Reading side-chain changes in a nanobody against a fungal epimerase/dehydratase

Target, an NAD-dependent epimerase/dehydratase domain-containing protein from Agaricomycetes: MLYGRSGSILSILFKNAYEGKVAWPGTPGGRYSVVHCDDLAELYLLATEKAPLISGQIIDGANDVTESVDDLLEKLVQVSGAKGPYEYIKPSNPFEVAIGTSTLIRPYLGRTLLGWRPLKAGLIDHLEIYYNAWKASQGL

Starting nanobody (VHH): DVQLQESGGGLVQAGGSLRLSCAASGSISNFLELGWWRQAPGKEREFVARIDIFGVTTLADSVKGRFTISIDSAENTLALQMNRLKPEDTAVYYCFAWDDGEYWGQGTQVTVSS

Predicted complex (target, then binder):
Amino acid sequence: MLYGRSGSILSILFKNAYEGKVAWPGTPGGRYSVVHCDDLAELYLLATEKAPLISGQIIDGANDVTESVDDLLEKLVQVSGAKGPYEYIKPSNPFEVAIGTSTLIRPYLGRTLLGWRPLKAGLIDHLEIYYNAWKASQGL
Amino acid sequence: DVQLQESGGGLVQAGGSLRLSCAASGSISNFLELGWWRQAPGKEREFVARIDIFGVTTLADSVKGRFTISIDSAENTLALQMNRLKPEDTAVYYCFAWDDGEYWGQGTQVTVSS
């Protein structure tokens, strides 16, 4: 999941929270790989500069630590002021099932081949900053 | 280029029901938001219903309890079930999709006679 600036998926989550609905498809206990957009942009720059070194490789951009979906939703309720607890919604289609599935991405090749290291703080610890930035971008 | 096509509009008596469908040229599950808007003659286009990638649905106050929005994955369509229709529901209904850009259908006419 991309964070830091306007991200399409994160924008939807923040919009729902602003409207008082904090929800996620699936069941409790999921984890998600996240990355700050500035760190991902650095990965693209390094990949472009060092293209011969990574030819034929898949390079994943993610923070070293995955983040708990339960902790994300709990923090989002807190920072958004949404009423009531967050909810898990039963998936109704294969796409919602995919969203609710835990993602565990290993950013090892970017680190070892390109010297890439994410430098930005994690999503949950600074969620209020990103939520307020989203609100400002919407004129709210 | 994504194309949206509505169907299921028509003339119905007050208290009746209609089911609108919206087909997309690609997978409808690729969109972050899907929805329905409507425009009556001489009025601005207004929000009716939406469903998003988290499965959260939102309906306009004027249609709550009467309309239901859903995704039919097997048919690759967005649906709007409209029950207990009123003359004020008469409008052109537009399918809407969003994924870092807005996509609109051509619209389908719904006319509710008293």

The site on the target combines helical residues, including Ser8, Ile9, Ile12, Leu13, Lys15, Asn16, Glu19, Phe95, Glu96 and Ile99, with Trp24, Pro25 and Ile89 on strands and Lys21 and Asn93 in loops. Numbering is sequential along each chain, with no antibody scheme. All structures and outcomes here come from computation, and no affinity has been measured. Each mutant is built on the current lead and compared with it, beginning with the starting nanobody.

The first mutant, p.Phe54Tyr with p.Asp100Glu, comes out far behind in the prediction. Binder Phe54, in CDR2, sits among the target's Ile9, Ile12, Leu13, Trp24, Pro25 and Ile99, while Asp100, in CDR3, only grazes target Ser8. The mutant cannot be placed reliably, so its new contacts are unknown. A hydroxyl may be costly in such greasy surroundings, though the longer acid could contribute.

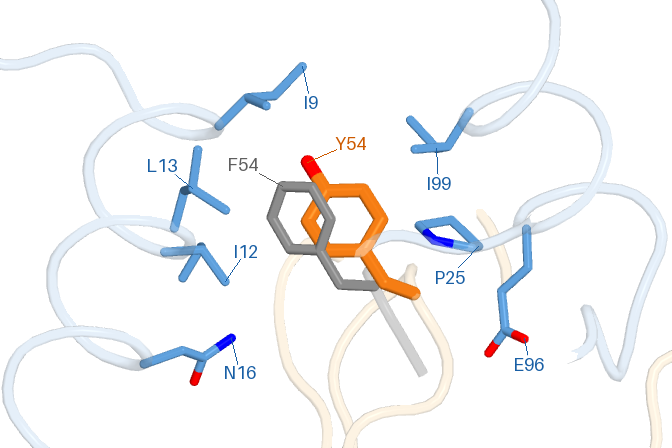
The p.Phe54Tyr replacement laid onto the earlier pose near target Ile12, Leu13 and Pro25, with the old side chain gray, the new one orange and target residues blue. Here and below, any dashes link polar atoms that lie close in one sampled model; only those that persist from model to model count as bonds in the text.

Pairing p.Phe54Trp with p.Thr58Val also puts the design far behind, with no dependable binding geometry. Binder Thr58 in CDR2 only brushes target Glu19 and Lys21, so suspicion falls mainly on tryptophan, which may be too bulky for the space phenylalanine fills.

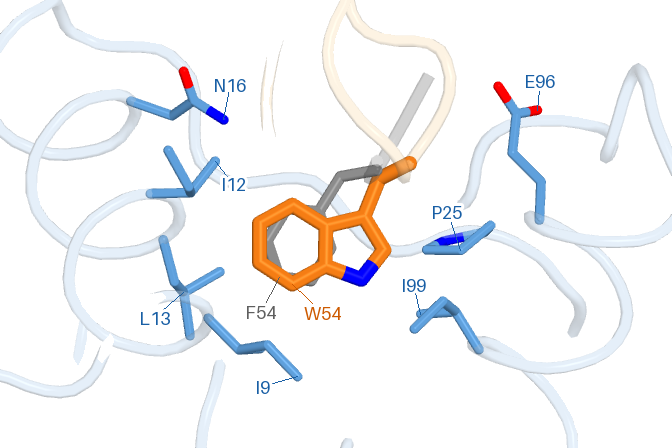
The p.Phe54Trp replacement laid onto the earlier pose near target Ile9, Ile12 and Pro25.

Next, p.Ser29Gly, p.Glu33Val and p.Ile53Val together fall well behind in the prediction. In the lead's CDR1, Ser29 touches target Phe95, and Glu33 lies against Ile12 while forming a salt bridge with Lys15. Binder Ile53 in CDR2 meets target Phe95 and Ile99. Removing a charge pair and trimming packing could both explain why no trustworthy pose emerges.

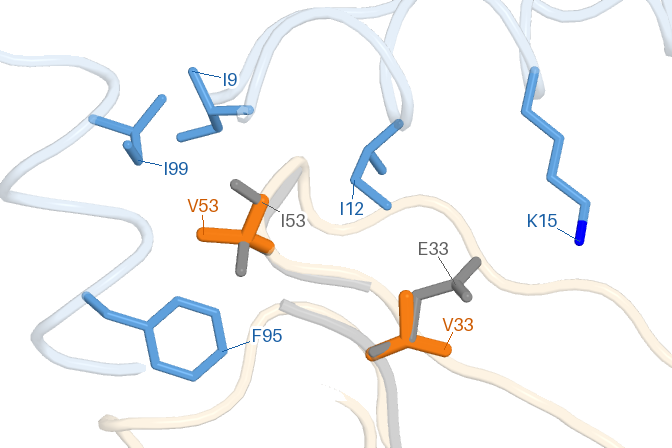
The p.Ile53Val and p.Glu33Val replacements with target Ile12, Lys15, Phe95 and Ile99.

With p.Ile53His, p.Phe54Leu and p.Gly55Glu, the prediction drops sharply and the placement is uncertain. Histidine brings polarity to a hydrophobic contact, leucine gives up the flat ring, and glutamate adds charge where binder Gly55 skims target Ile89 and the acidic Glu96. Any of these could be responsible.

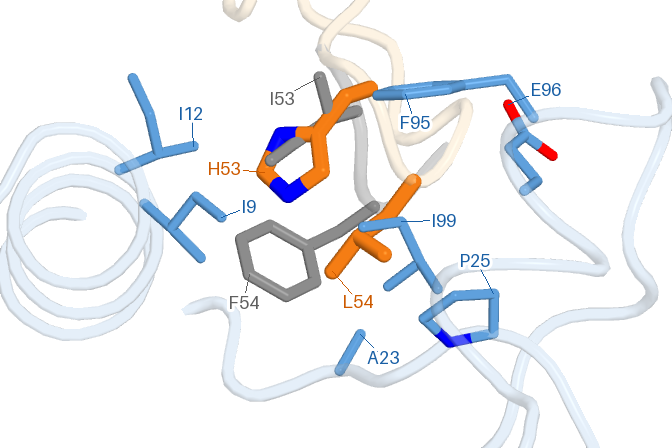
The p.Phe54Leu and p.Ile53His replacements laid onto the earlier pose near target Ile12, Pro25 and Phe95.

The combination of p.Ile53Met and p.Gly55Pro comes out ahead and becomes the current lead. Methionine keeps target Phe95 and Ile99 and also reaches Ile9. Proline rests against target Ile89 and Glu96, which glycine hardly met, and may stiffen CDR2. Elsewhere, binder Leu32 gains target Phe95, while binder Glu33 loses Ile12 and binder Phe54 loses Ile99. Fuller hydrophobic packing is a plausible explanation, but the two replacements share the credit.

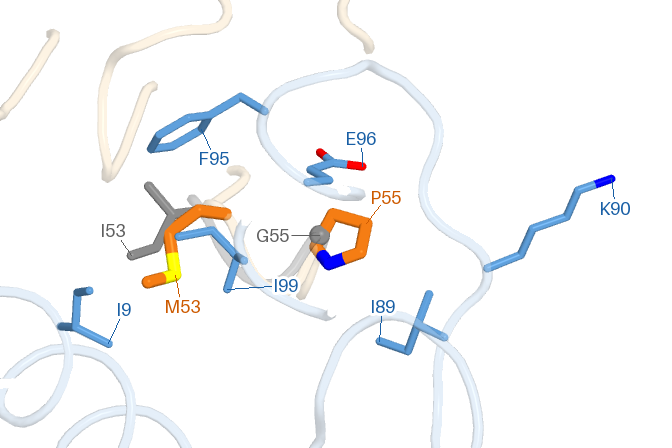
The p.Ile53Met and p.Gly55Pro replacements with target Ile9, Ile89, Phe95, Glu96 and Ile99.

On its own, p.Glu102Asp moves ahead in the prediction and is carried forward. Neither acid at this CDR3 position has a consistent contact with the target, so the contacts do not explain the gain.

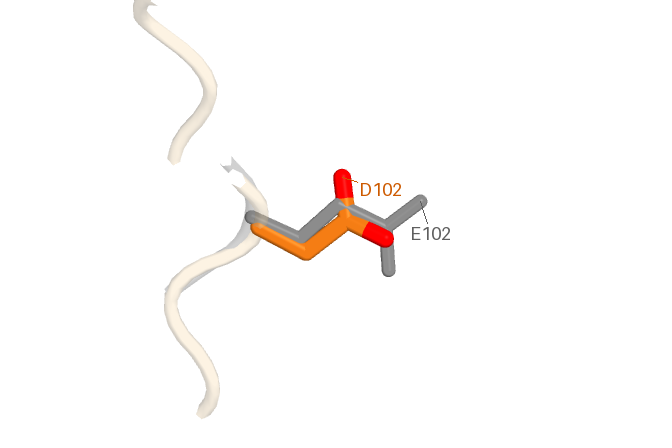
The p.Glu102Asp replacement, with no target residue close enough to draw.

A mutant carrying p.Asp52Ser and p.Asp100Ile lands far behind. In the current lead, CDR2 Asp52 lies against target Ile12 and hydrogen-bonds to Asn16, and binder Asp100 now hydrogen-bonds to target Ser8. Serine may be too short to keep the first bond, and an isoleucine side chain cannot make the second. The pose is too uncertain to check.

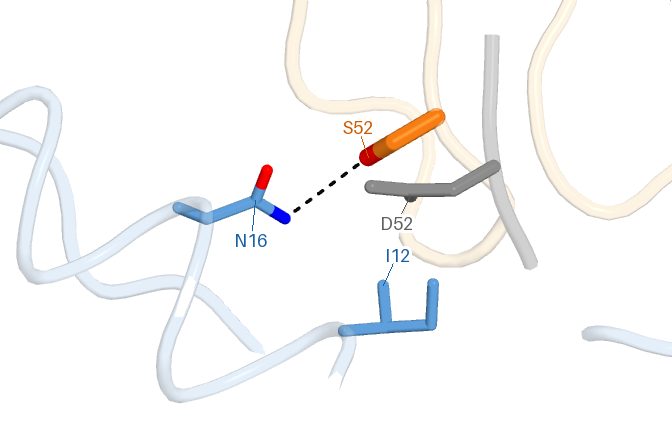
The p.Asp52Ser replacement with target Ile12 and Asn16.

The single replacement p.Thr58Lys comes out about level and is not kept. Lysine lies along target Glu19 and forms a salt bridge where threonine made only a glancing contact, while binder Arg50 loses its packing against target Lys15. Perhaps the new pair adds little because Arg50 already engages Glu19.

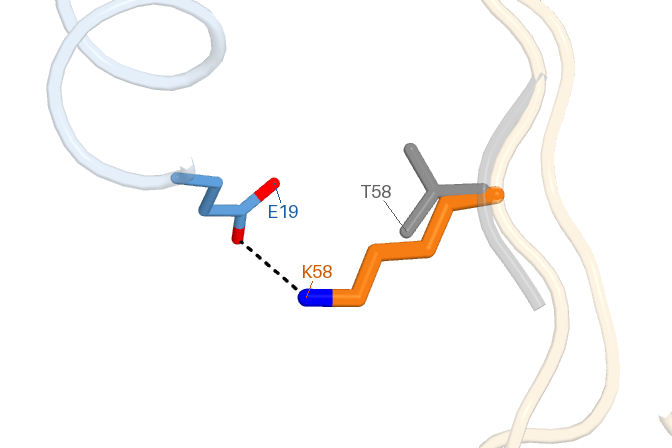
The p.Thr58Lys replacement with target Glu19.

Combining p.Phe54Tyr with p.Thr58His leaves the design far behind, without a credible pose. Binder Phe54 here contacts target Ile12, Leu13, Trp24 and Pro25, whereas Thr58 scarcely reaches Glu19. Tyrosine has now fared badly with two different partners, which strengthens the inference that its hydroxyl is unwelcome.

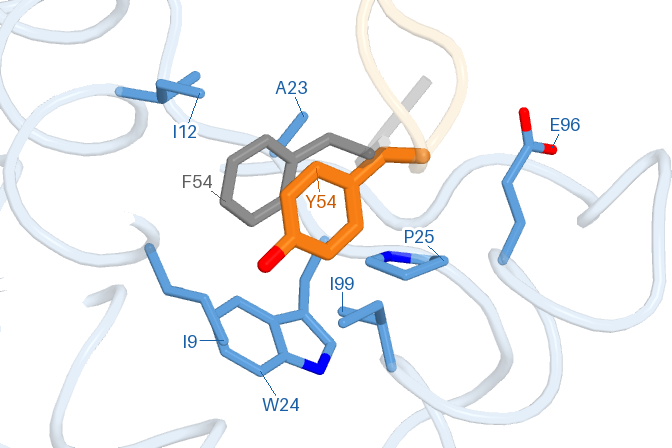
The p.Phe54Tyr replacement laid onto the earlier pose near target Ile12, Trp24 and Pro25.

Together, p.Asn30Gly, p.Thr58Lys and p.Gly101Arg pull ahead in the prediction, and all three enter the current lead. Lys58 again pairs with target Glu19. CDR1 position 30 only skims target Phe95 before and after, and CDR3 position 101 has no lasting contact either way. Since lysine alone made no clear difference, the gain presumably needs at least one of the other replacements, for reasons the contacts do not reveal.

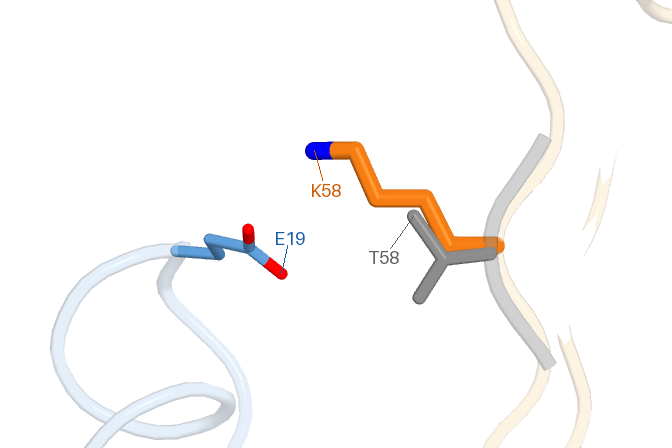
The p.Thr58Lys replacement beside target Glu19.

By itself, p.Pro55Phe comes out far behind. Phenylalanine keeps target Ile89 and Glu96 and adds Pro25 and Phe95, and binder Glu33 regains Ile12. However, binder Ser29, Leu32 and Met53 lose target Asn93, Phe95 and Ile12, respectively. The large ring may shift its neighbors, or the loop may miss proline's constraint. A residue can touch more of the target while the design as a whole suffers.

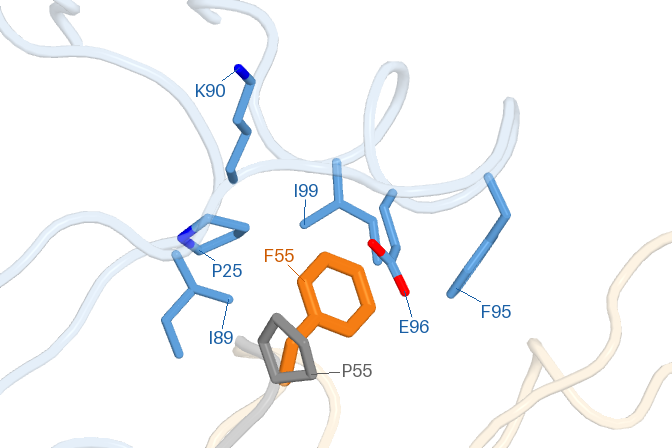
The p.Pro55Phe replacement with target Pro25, Ile89, Phe95 and Glu96.

For p.Gly30Arg, p.Phe31Gln and p.Asp52Glu, the prediction falls a long way behind and yields no reliable complex. Both CDR1 positions have only marginal contact with target Phe95, although they may shape the loop. Glutamate keeps the charge at binder position 52, but its extra length could spoil the hydrogen bond to target Asn16.

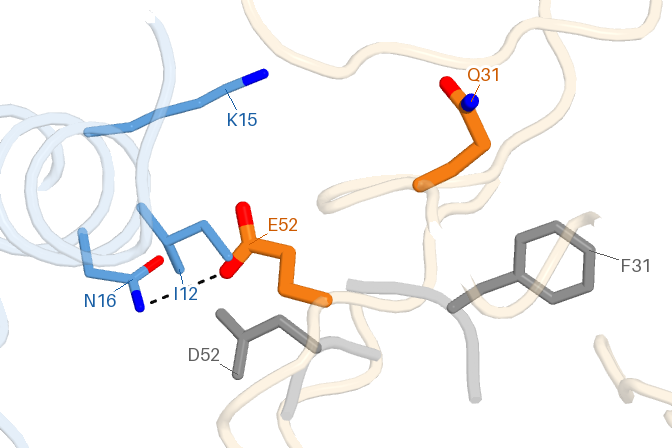
The p.Asp52Glu and p.Phe31Gln replacements with target Ile12, Lys15 and Asn16.

The set p.Met53Phe, p.Phe54Asn and p.Val56Ala trails by a wide margin, again with an unresolved pose. A rigid ring replaces the methionine fitted among target Ile9, Ile12, Phe95 and Ile99, and a small amide replaces the neighboring aromatic. Alanine shortens the CDR2 valine lying against target Asn16 and Lys21. Each could loosen the fit.

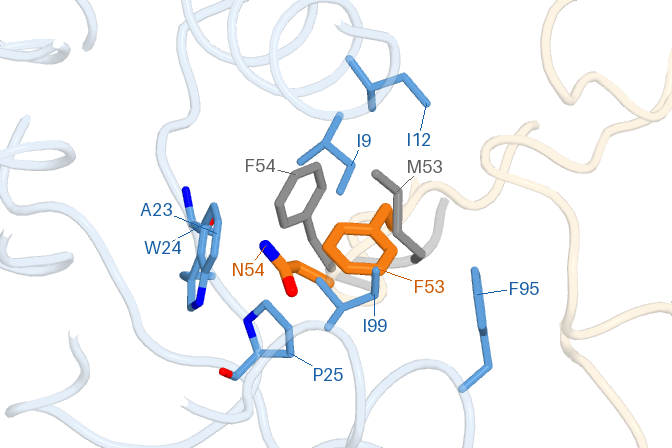
The p.Phe54Asn and p.Met53Phe replacements laid onto the earlier pose near target Ile12, Trp24 and Phe95.

Introducing p.Gly30Glu, p.Phe54His and p.Lys58Phe sends the design far behind, with no convincing placement. Binder position 30 is peripheral, and phenylalanine at 58 cannot form the salt bridge to target Glu19. Histidine retains a ring at 54, but is probably too small and polar for the target's hydrophobic patch.

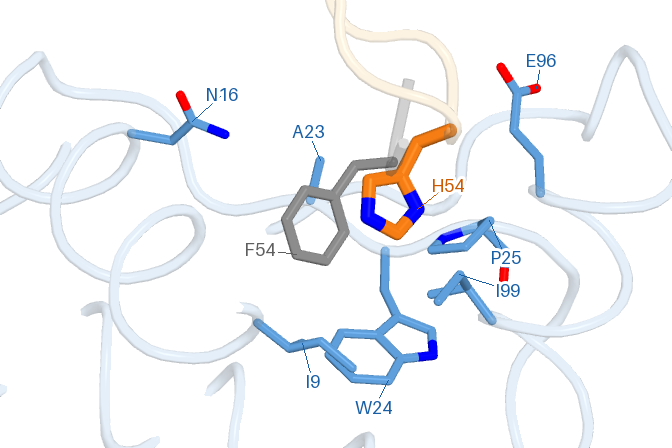
The p.Phe54His replacement laid onto the earlier pose near target Ile9, Trp24 and Pro25.

The mutant with p.Asp52Glu, p.Met53Arg and p.Asp100Glu comes out far behind and cannot be positioned with confidence. It lengthens the acids that hydrogen-bond to target Asn16 and Ser8, and puts a charge where methionine meets nonpolar side chains. Their separate costs remain unknown.

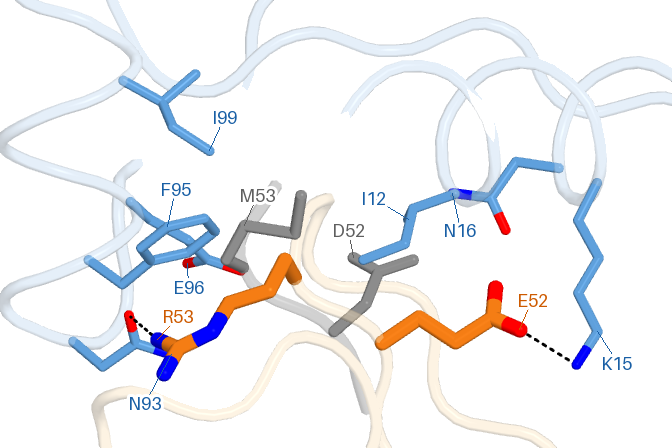
The p.Met53Arg and p.Asp52Glu replacements with target Ile12, Asn16, Phe95 and Ile99.

The best design overall carries p.Asn30Gly, p.Ile53Met, p.Gly55Pro, p.Thr58Lys, p.Gly101Arg and p.Glu102Asp. It comes out far ahead of the starting nanobody in the prediction, though its modelled interface earns only moderate confidence.

Final nanobody: DVQLQESGGGLVQAGGSLRLSCAASGSISGFLELGWWRQAPGKEREFVARIDMFPVTKLADSVKGRFTISIDSAENTLALQMNRLKPEDTAVYYCFAWDDRDYWGQGTQVTVSS

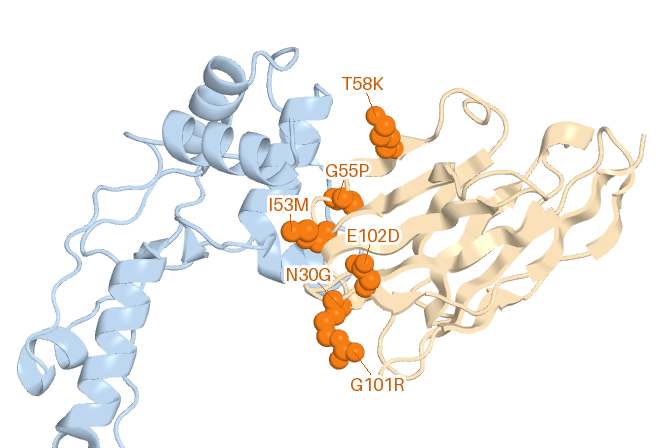
The whole final complex, with the target pale blue, the binder pale orange and side chains that differ from the start as orange spheres.

Against this target, the predictions favor a closely fitted hydrophobic CDR2: flexible Met53 against target Ile9, Ile12, Phe95 and Ile99, plain aromatic Phe54 against Ile12, Leu13, Trp24 and Pro25, and compact Pro55 against Ile89 and Glu96. Binder Leu32, Val56 and Trp98 extend the packing. Around this core, they favor short acids at binder positions 52 and 100 for target Asn16 and Ser8, binder Glu33 opposite target Lys15, and binder Arg50 and Lys58 opposite target Glu19, although that lysine brings no clear gain alone.

The predictions argue against phenylalanine at binder position 55, which was tested singly. They also discourage polar or charged residues at 53, shortening or lengthening Asp52, and exchanging Phe54 for anything larger, smaller or more polar, but those lessons are inferred from mutants with several replacements.